# Side-chain recognition in a minibinder for a DinB-like protein

The target is a DinB-like domain-containing protein from Planctomycetota.

Target sequence: MAGMSTYTAQIAAYEAGAAILQHAVSGLSSEQLNARVAPGMWSIQEVMVHLLDSDLASTHRMRRIVAEELPLLIAYDEDAFIAKLPACQLDLAGALELFAVNRRFTAQWLRTLSDDAFAREGIHTQRGKVSLLFIVEAYSRHVDHHMKFVDGKRAALLGR

Starting binder sequence: MTEEERRKATREDIKDYLKKMGGMDAPFPQVLEEEAEVLKEEEPDKYDVIKKDGQWRARPKKQ

A model of the two together, with the target as the first chain:
């Protein structure tokens, strides 16, 4: 355990997402969090719940990639989740805590892996072959991407 | 930073995101309006870009 993973920076970037979501909802009422700024655009609360759902799927995929040989990784439909699993009455604080704990646990686990584990792959039903490293980097970017939308929504809600 | 430099940075950022996340959680990822604009104008042969229910979406074209 004395050696550090070659991917220390990638794991740190992934784990950094754990804190970002907490700030994103600060200073907003439940009404503001559940407002859709325009027809068809997700509310901030829907984005937060989406990030949780996406992370729960992705961390299970990571575990399977290491534990199994070339596992089949089933895609899901984020629009269907938002449409069929309404976020407006959910415990947002609980969702954010689960997201944060899941990220921290997963980052701790990733740090225990040898470097060659990050080259292990699974077959995603829509993407094809993906490595553990690819998923870690993708889901770091997923948070950053959604925060661009949240920043715009906050500006609209607070500046008006 | 010049407008051209901002557009280049926007283009490179969204292309990297779509390379990593396209197709993972949704078949047609959401993008910002400015991201959709640069892809439509500068990469029309490589990306499908639509607006659905007020929300811009983009994905790499299949070959």
């Amino acid at each position: 355990m004395a050696g550090m993973s070659t991917y220390t920076a990638q794991i740190a970037a992934y784990e950094a997402g754990a804190a970002i979501l907490q700030h994103a909802v600060s200073g907003l009422s439940s009404e503001q969090l559940n407002a859709r700024v325009a027809p068809g655009m997700w509310s901030i609360q829907e984005v937060m719940v989406h990030l949780l759902d996406s992370d729960l799927a992705s961390t299970h995929r990571m575990r399977r990639i290491v534990a199994e040989e070339l596992p089949l990784l089933i895609a899901y439909d984020e629009d269907a989740f938002i449409a069929k699993l309404p976020a407006c009455q959910l415990d947002l604080a609980g969702a954010l805590e689960l997201f944060a704990v899941n990220r921290r646990f997963t980052a701790q686990w990733l740090r225990t892996l040898s470097d060659d584990a990050f080259a292990r792959e699974g077959i995603h039903t829509q993407r094809g072959k993906v490595s553990l490293l690819f998923i870690v980097e993708a889901y770091s970017r997923h948070v950053d991407h959604h925060m661009k939308f949240v920043d715009g929504k906050r500006a609209a809600l607070l500046g008006r | 930073m010049t407008e051209e430099e901002r557009r280049k940075a926007t283009r490179e950022d969204i292309k990297d995101y779509l390379k990593k996340m396209g197709g993972m959680d949704a078949p047609f990822p959401q993008v910002l309006e400015e991201e959709a604009e640069v892809l439509k104008e500068e990469e029309p042969d490589k990306y499908d870009v639509i607006k659905k229910d007020g929300q811009w979406r983009a994905r790499p074209k299949k070959q």

All structures and binding effects described here are predicted by computation, not measured.

Round 1. D13P+G22N alters the binder's first helix and the loop after it. D13 forms salt bridges with target R141 and K148, and the backbone of G22 hydrogen-bonds to target R127. The result is a large predicted loss, with no reliable placement of the binder. Proline removes the charge and can disrupt a helix, while asparagine restricts the loop more than glycine does, so either swap could be responsible.

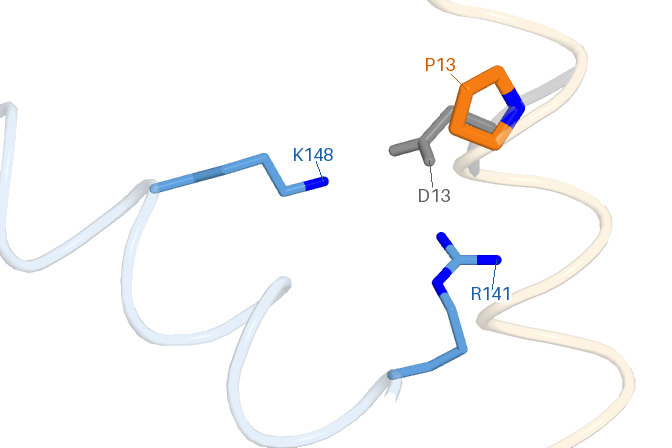
Binder D13P beside target R141 and K148, with the old side chain in gray, the new one in orange and target residues in blue. These views use one predicted model apiece and draw its polar contacts as dashes; the discussion ignores those that don't recur across predictions.

Round 2. M24F, made on the starting sequence, replaces a binder loop methionine that rests against target H124, R127 and Y139. The swap is computed to be strongly unfavorable. The ring keeps these neighbors and adds target V130, F134 and I135, while binder D25 loses a backbone hydrogen bond to target E78. The contacts do not readily explain so large a loss.

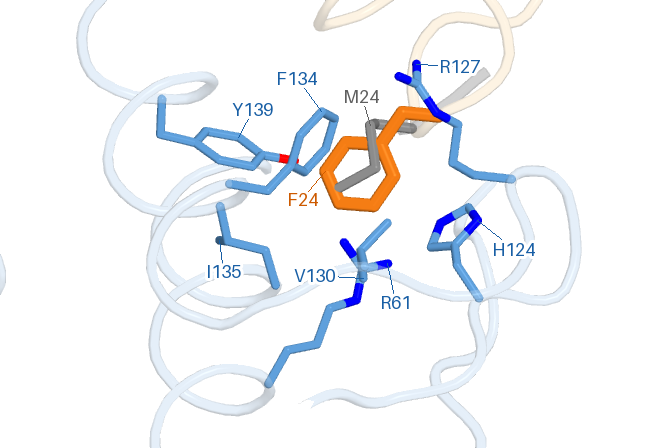
Binder M24F among target H124, R127, V130, F134, I135 and Y139.

Round 3. E35L+D53E changes binder E35, which pairs with target K148 from the second helix, and loop residue D53, which only grazes target P39, G40 and M41. The pair is predicted to destabilize the complex severely, and no dependable binding mode emerges. Leucine cannot form the salt bridge, a plausible cost, although the longer acid at position 53 may also contribute.

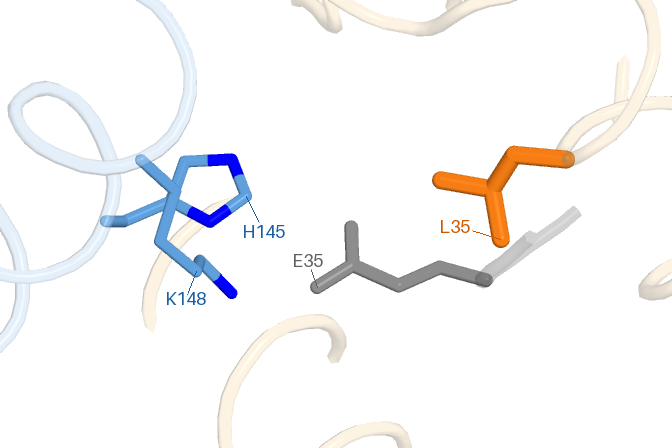
Binder E35L near target H145 and K148.

Round 4. D13Q+D16E changes two acids on the binder's first helix. Both form salt bridges with target R141, and D13 also reaches target K148. A large predicted loss follows, with the binder's position uncertain. One swap removes a charge and the other lengthens an acid, which together may spoil the fit to this basic patch.

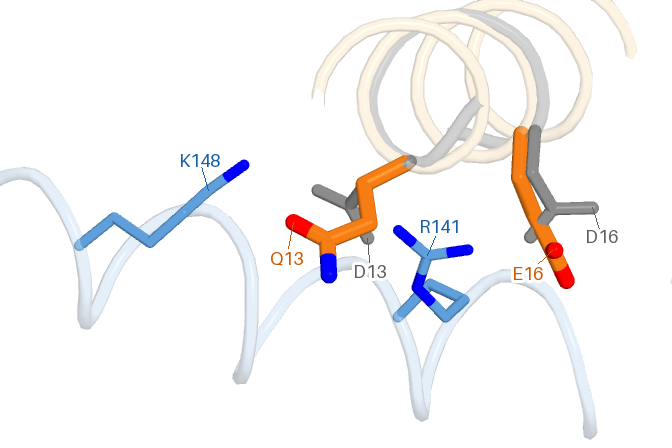
Binder D13Q+D16E opposite target R141 and K148.

Round 5. M21F replaces a methionine in the binder's first helix that lies against target A138, Y139 and H142. This swap is computed to be favorable, and the variant becomes the parent sequence, the basis for further swaps. F21 touches the same three residues, so the benefit probably comes from a rigid ring fitting this partly aromatic surface better than a flexible chain. Elsewhere, binder D53 gains contact with target P39 and G40, and binder D25 loses its backbone bond to target E78.

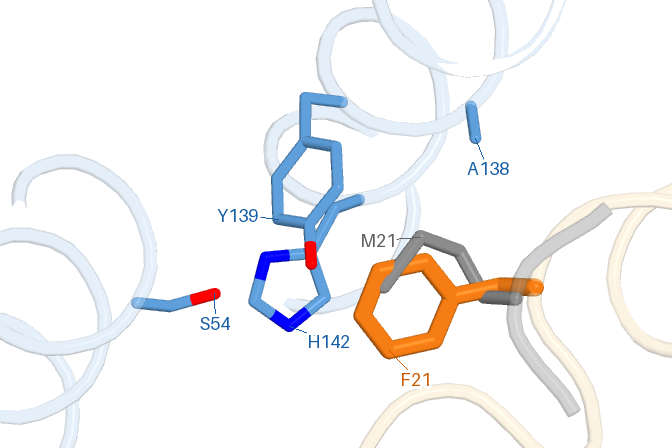
Binder M21F beside target S54, A138, Y139 and H142.

Round 6. M24F is now made alongside binder F21, in a parent sequence whose M24 still contacts target H124, R127 and Y139. The predicted loss is large, and this time the complex has no trustworthy arrangement. In this setting the loop may have trouble accommodating the ring, but there are no reliable contacts to show it.

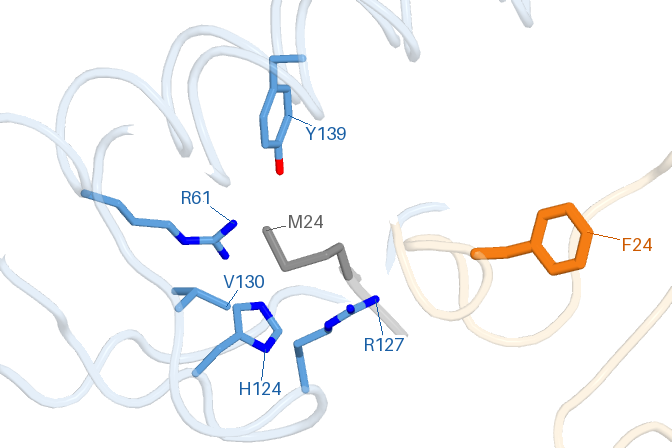
Binder M24F near target R61, H124, R127, V130 and Y139.

Round 7. D25W+L32M changes two binder loop residues. D25 forms a salt bridge with target R61 and hydrogen bonds with target Y76, H124 and Q126, while L32 lies against target K148 and F149. The combination is computed to be highly unfavorable, leaving the binding mode unresolved. A bulky indole in place of a small, well-connected acid is the likelier cause, though neither swap is tested alone.

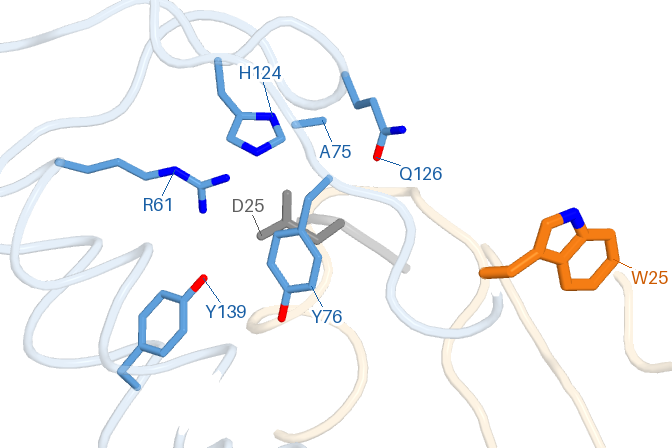
Binder D25W among target R61, A75, Y76, H124, Q126 and Y139.

Round 8. L32D puts an acid in place of the binder leucine that covers target K148 and F149. It is predicted to destabilize the complex greatly. D32 touches only F149 and forms no salt bridge with the lysine. Binder Q30 also loses contact with target W42, and the hydrogen bonds of binder D25 rearrange. The site appears to want nonpolar surface against the ring and the lysine's carbon chain.

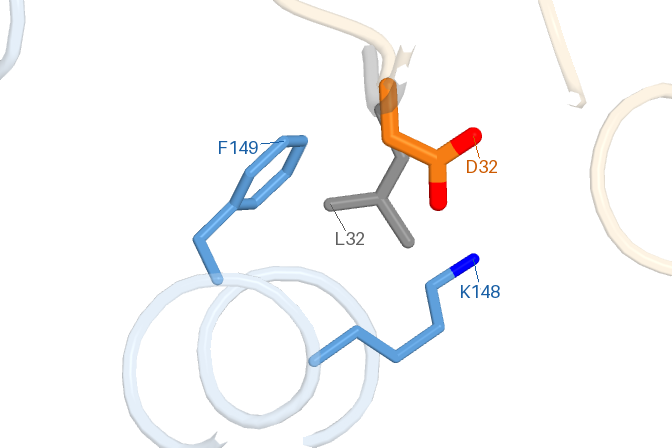
Binder L32D beside target K148 and F149.

Round 9. K20Y replaces a lysine in the binder's first helix whose contact in the parent sequence is a backbone hydrogen bond to target R127. The outcome is a predicted gain, and the variant becomes the parent sequence. Y20 keeps that bond, settles against target F134, E137, A138 and R141, and hydrogen-bonds to E137. It also removes a positive charge that sat near R141 in the starting design. These changes apparently outweigh the loss of binder D13's bonds to R141 and of binder D25's bond to target Q126.

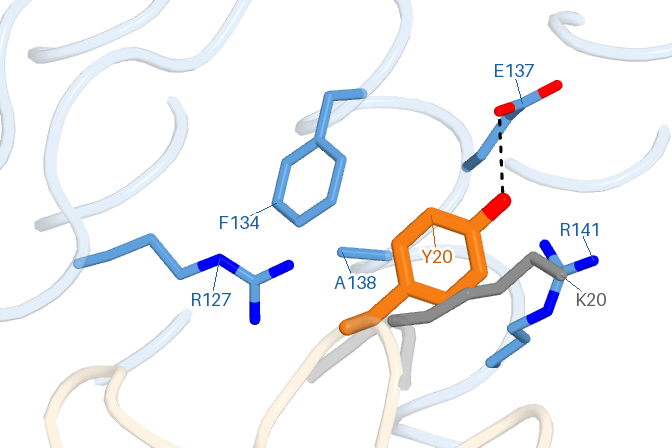
Binder K20Y against target R127, F134, E137, A138 and R141.

Round 10. G23V+M24L alters adjacent binder loop residues. G23 shares a backbone hydrogen bond with target R127, and M24 touches target H124 and R127. Predicted binding is essentially unchanged, so the parent sequence stays. V23 takes over the site at H124 and R127 and reaches target V130, F134 and I135. L24 moves to target A138, Y139 and H142, while binder F21 loses contact with A138. The loop seems to trade one set of contacts for another of similar value.

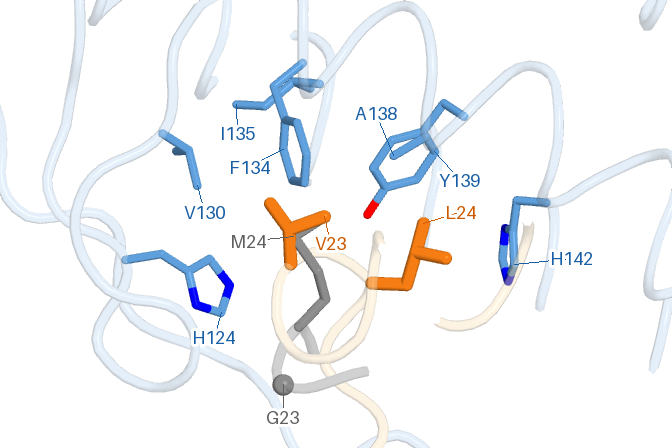
Binder G23V+M24L among target H124, V130, F134, I135, A138, Y139 and H142.

Round 11. D25P+D53R removes two binder loop acids. D25 engages target R61, Y76 and H124, while D53 touches target P39 and shares a backbone hydrogen bond with target G40. Together the swaps give a large predicted loss. P25 merely brushes target Q126, R53 retains little contact, and binder G22 and G23 lose their bonds to target R127. As in round 7, losing the polar network of D25 is a likely cause, but the second swap may share the blame.

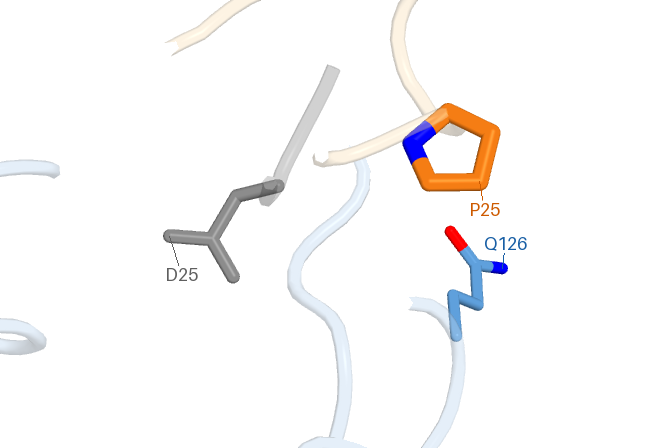
Binder D25P near target Q126.

Round 12. Y20H+V31A shrinks two binder side chains. Y20 spans target F134, E137, A138 and R141, whereas loop residue V31 makes only glancing contact with target H145 and F149. The pair is computed to be very unfavorable, with no settled position for the binder. Histidine may be too short and polar to stand in for tyrosine, although V31A could also disturb the loop.

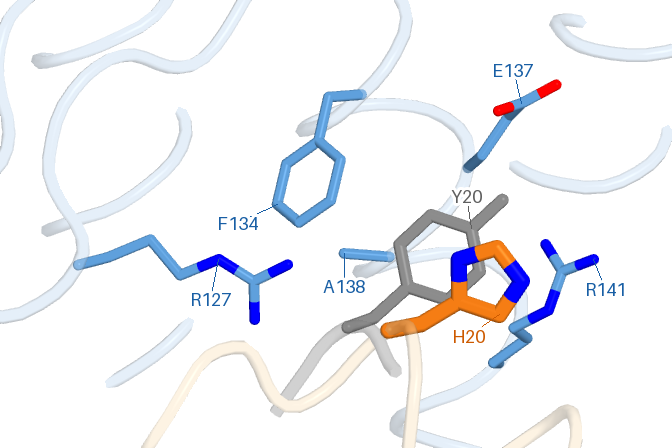
Binder Y20H near target R127, F134, E137, A138 and R141.

Round 13. G54I adds a branched side chain at a binder loop glycine on the fringe of target A38 and M41. This single swap is predicted to destabilize the complex sharply, and the binder cannot be placed reliably. Such faint contacts do not explain the result. The loop may need a backbone shape that glycine adopts easily and isoleucine does not.

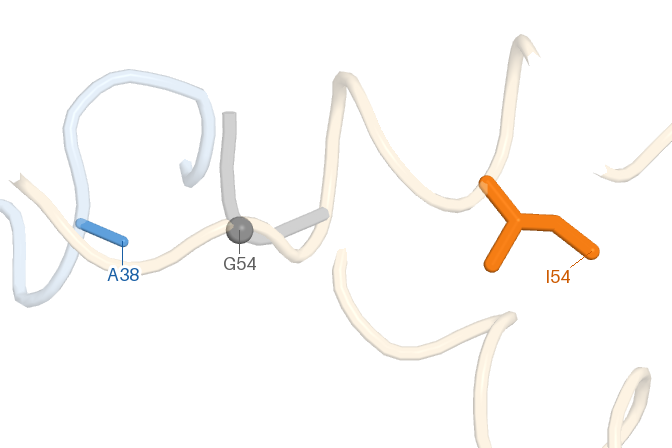
Binder G54I near target A38.

Round 14. G22Y+V31M enlarges two binder loop residues. G22 hydrogen-bonds to target R127 through its backbone, and V31 sits at the edge of target H145 and F149. The predicted loss is large and the binding mode uncertain. Glycine's flexibility may matter at position 22, consistent with round 1, but both rounds include a second swap.

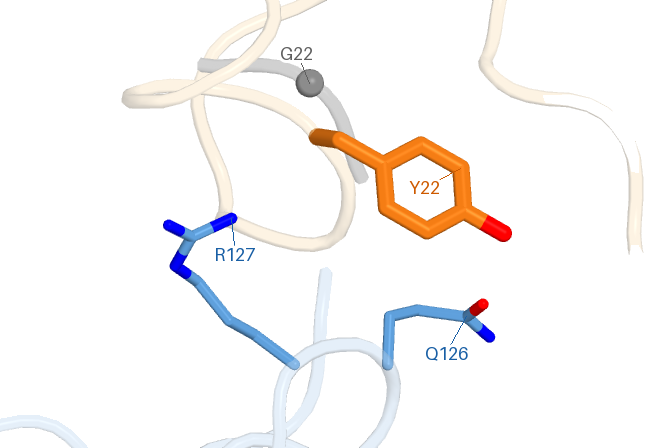
Binder G22Y near target Q126 and R127.

Round 15. M24F+Q30R changes binder M24, which contacts target H124 and R127, and binder loop residue Q30, which touches target W42 and F149 and makes a backbone hydrogen bond to target H145. The pair is predicted to stabilize the complex and becomes the parent sequence. F24 adds contact with target F134. R30 keeps W42 and H145 but leaves F149, and binder G23 loses its bond to R127. Since M24F alone gives predicted losses in rounds 2 and 6, its effect may depend on Y20, R30 or both. Arginine can lie well against tryptophan, but neither swap can be credited separately.

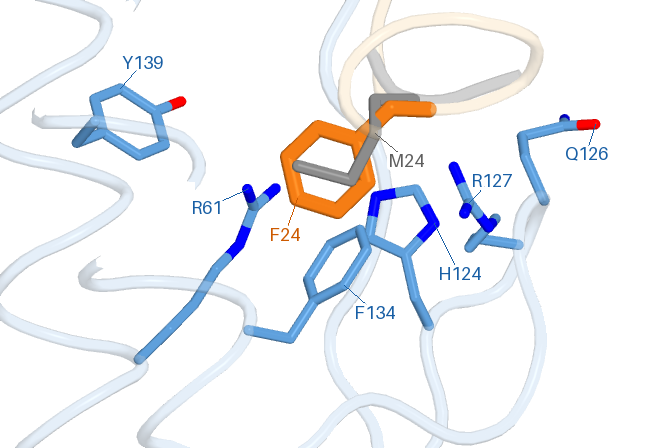
Binder M24F among target R61, H124, Q126, R127, F134 and Y139.

Round 16. L32I exchanges the binder leucine on target K148 and F149 for its isomer. The swap is computed to be about neutral and is not carried forward. I32 keeps both contacts, and binder R30 picks up F149. Together with round 8, this suggests that nonpolar character matters more here than exact branching.

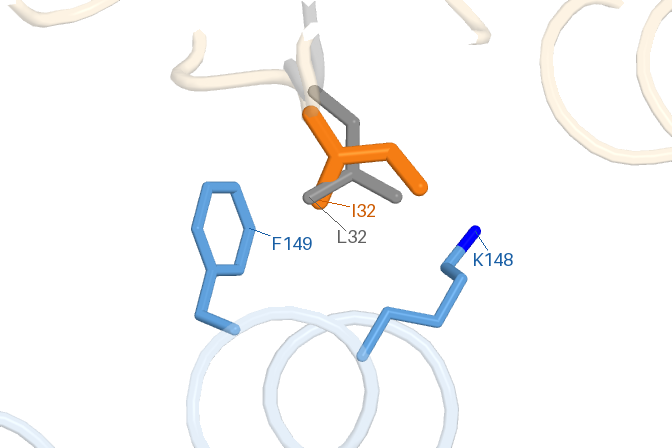
Binder L32I beside target K148 and F149.

The best design overall comes from round 15 and carries K20Y+M21F+M24F+Q30R, a large predicted gain over the start, with a confidently modelled interface.

Final binder sequence: MTEEERRKATREDIKDYLKYFGGFDAPFPRVLEEEAEVLKEEEPDKYDVIKKDGQWRARPKKQ

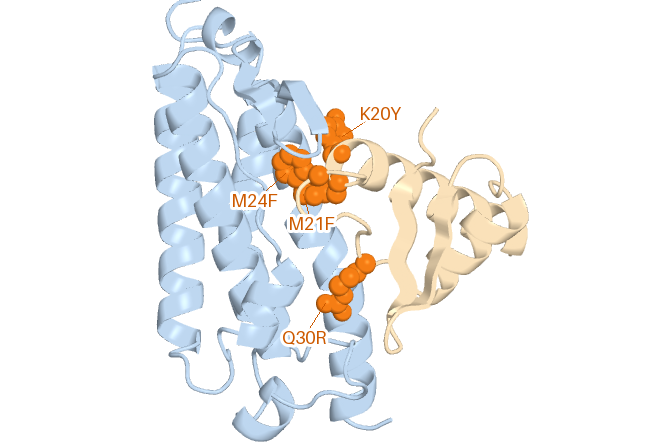
The whole final complex, with the target in pale blue, the binder in pale orange and side chains that differ from the start as orange spheres.

The predictions favor aromatic side chains where the binder's first helix meets the target helix running from F134 to F149: tyrosine at position 20 and phenylalanine at 21, beside the untested Y17. Binder position 32 suits leucine or isoleucine against target K148 and F149. F24, against target H124, R127 and F134, is favored only in the design that also has Y20, F21 and R30.

Around these contacts, the predictions favor keeping the binder acids that meet basic target residues: D25 with R61, D16 with R141, and D13 and E35 with K148, although all are tested only in paired swaps. They argue against an acid at binder position 32, isoleucine in place of G54 and, less certainly, larger residues in place of G22 or proline in the first helix.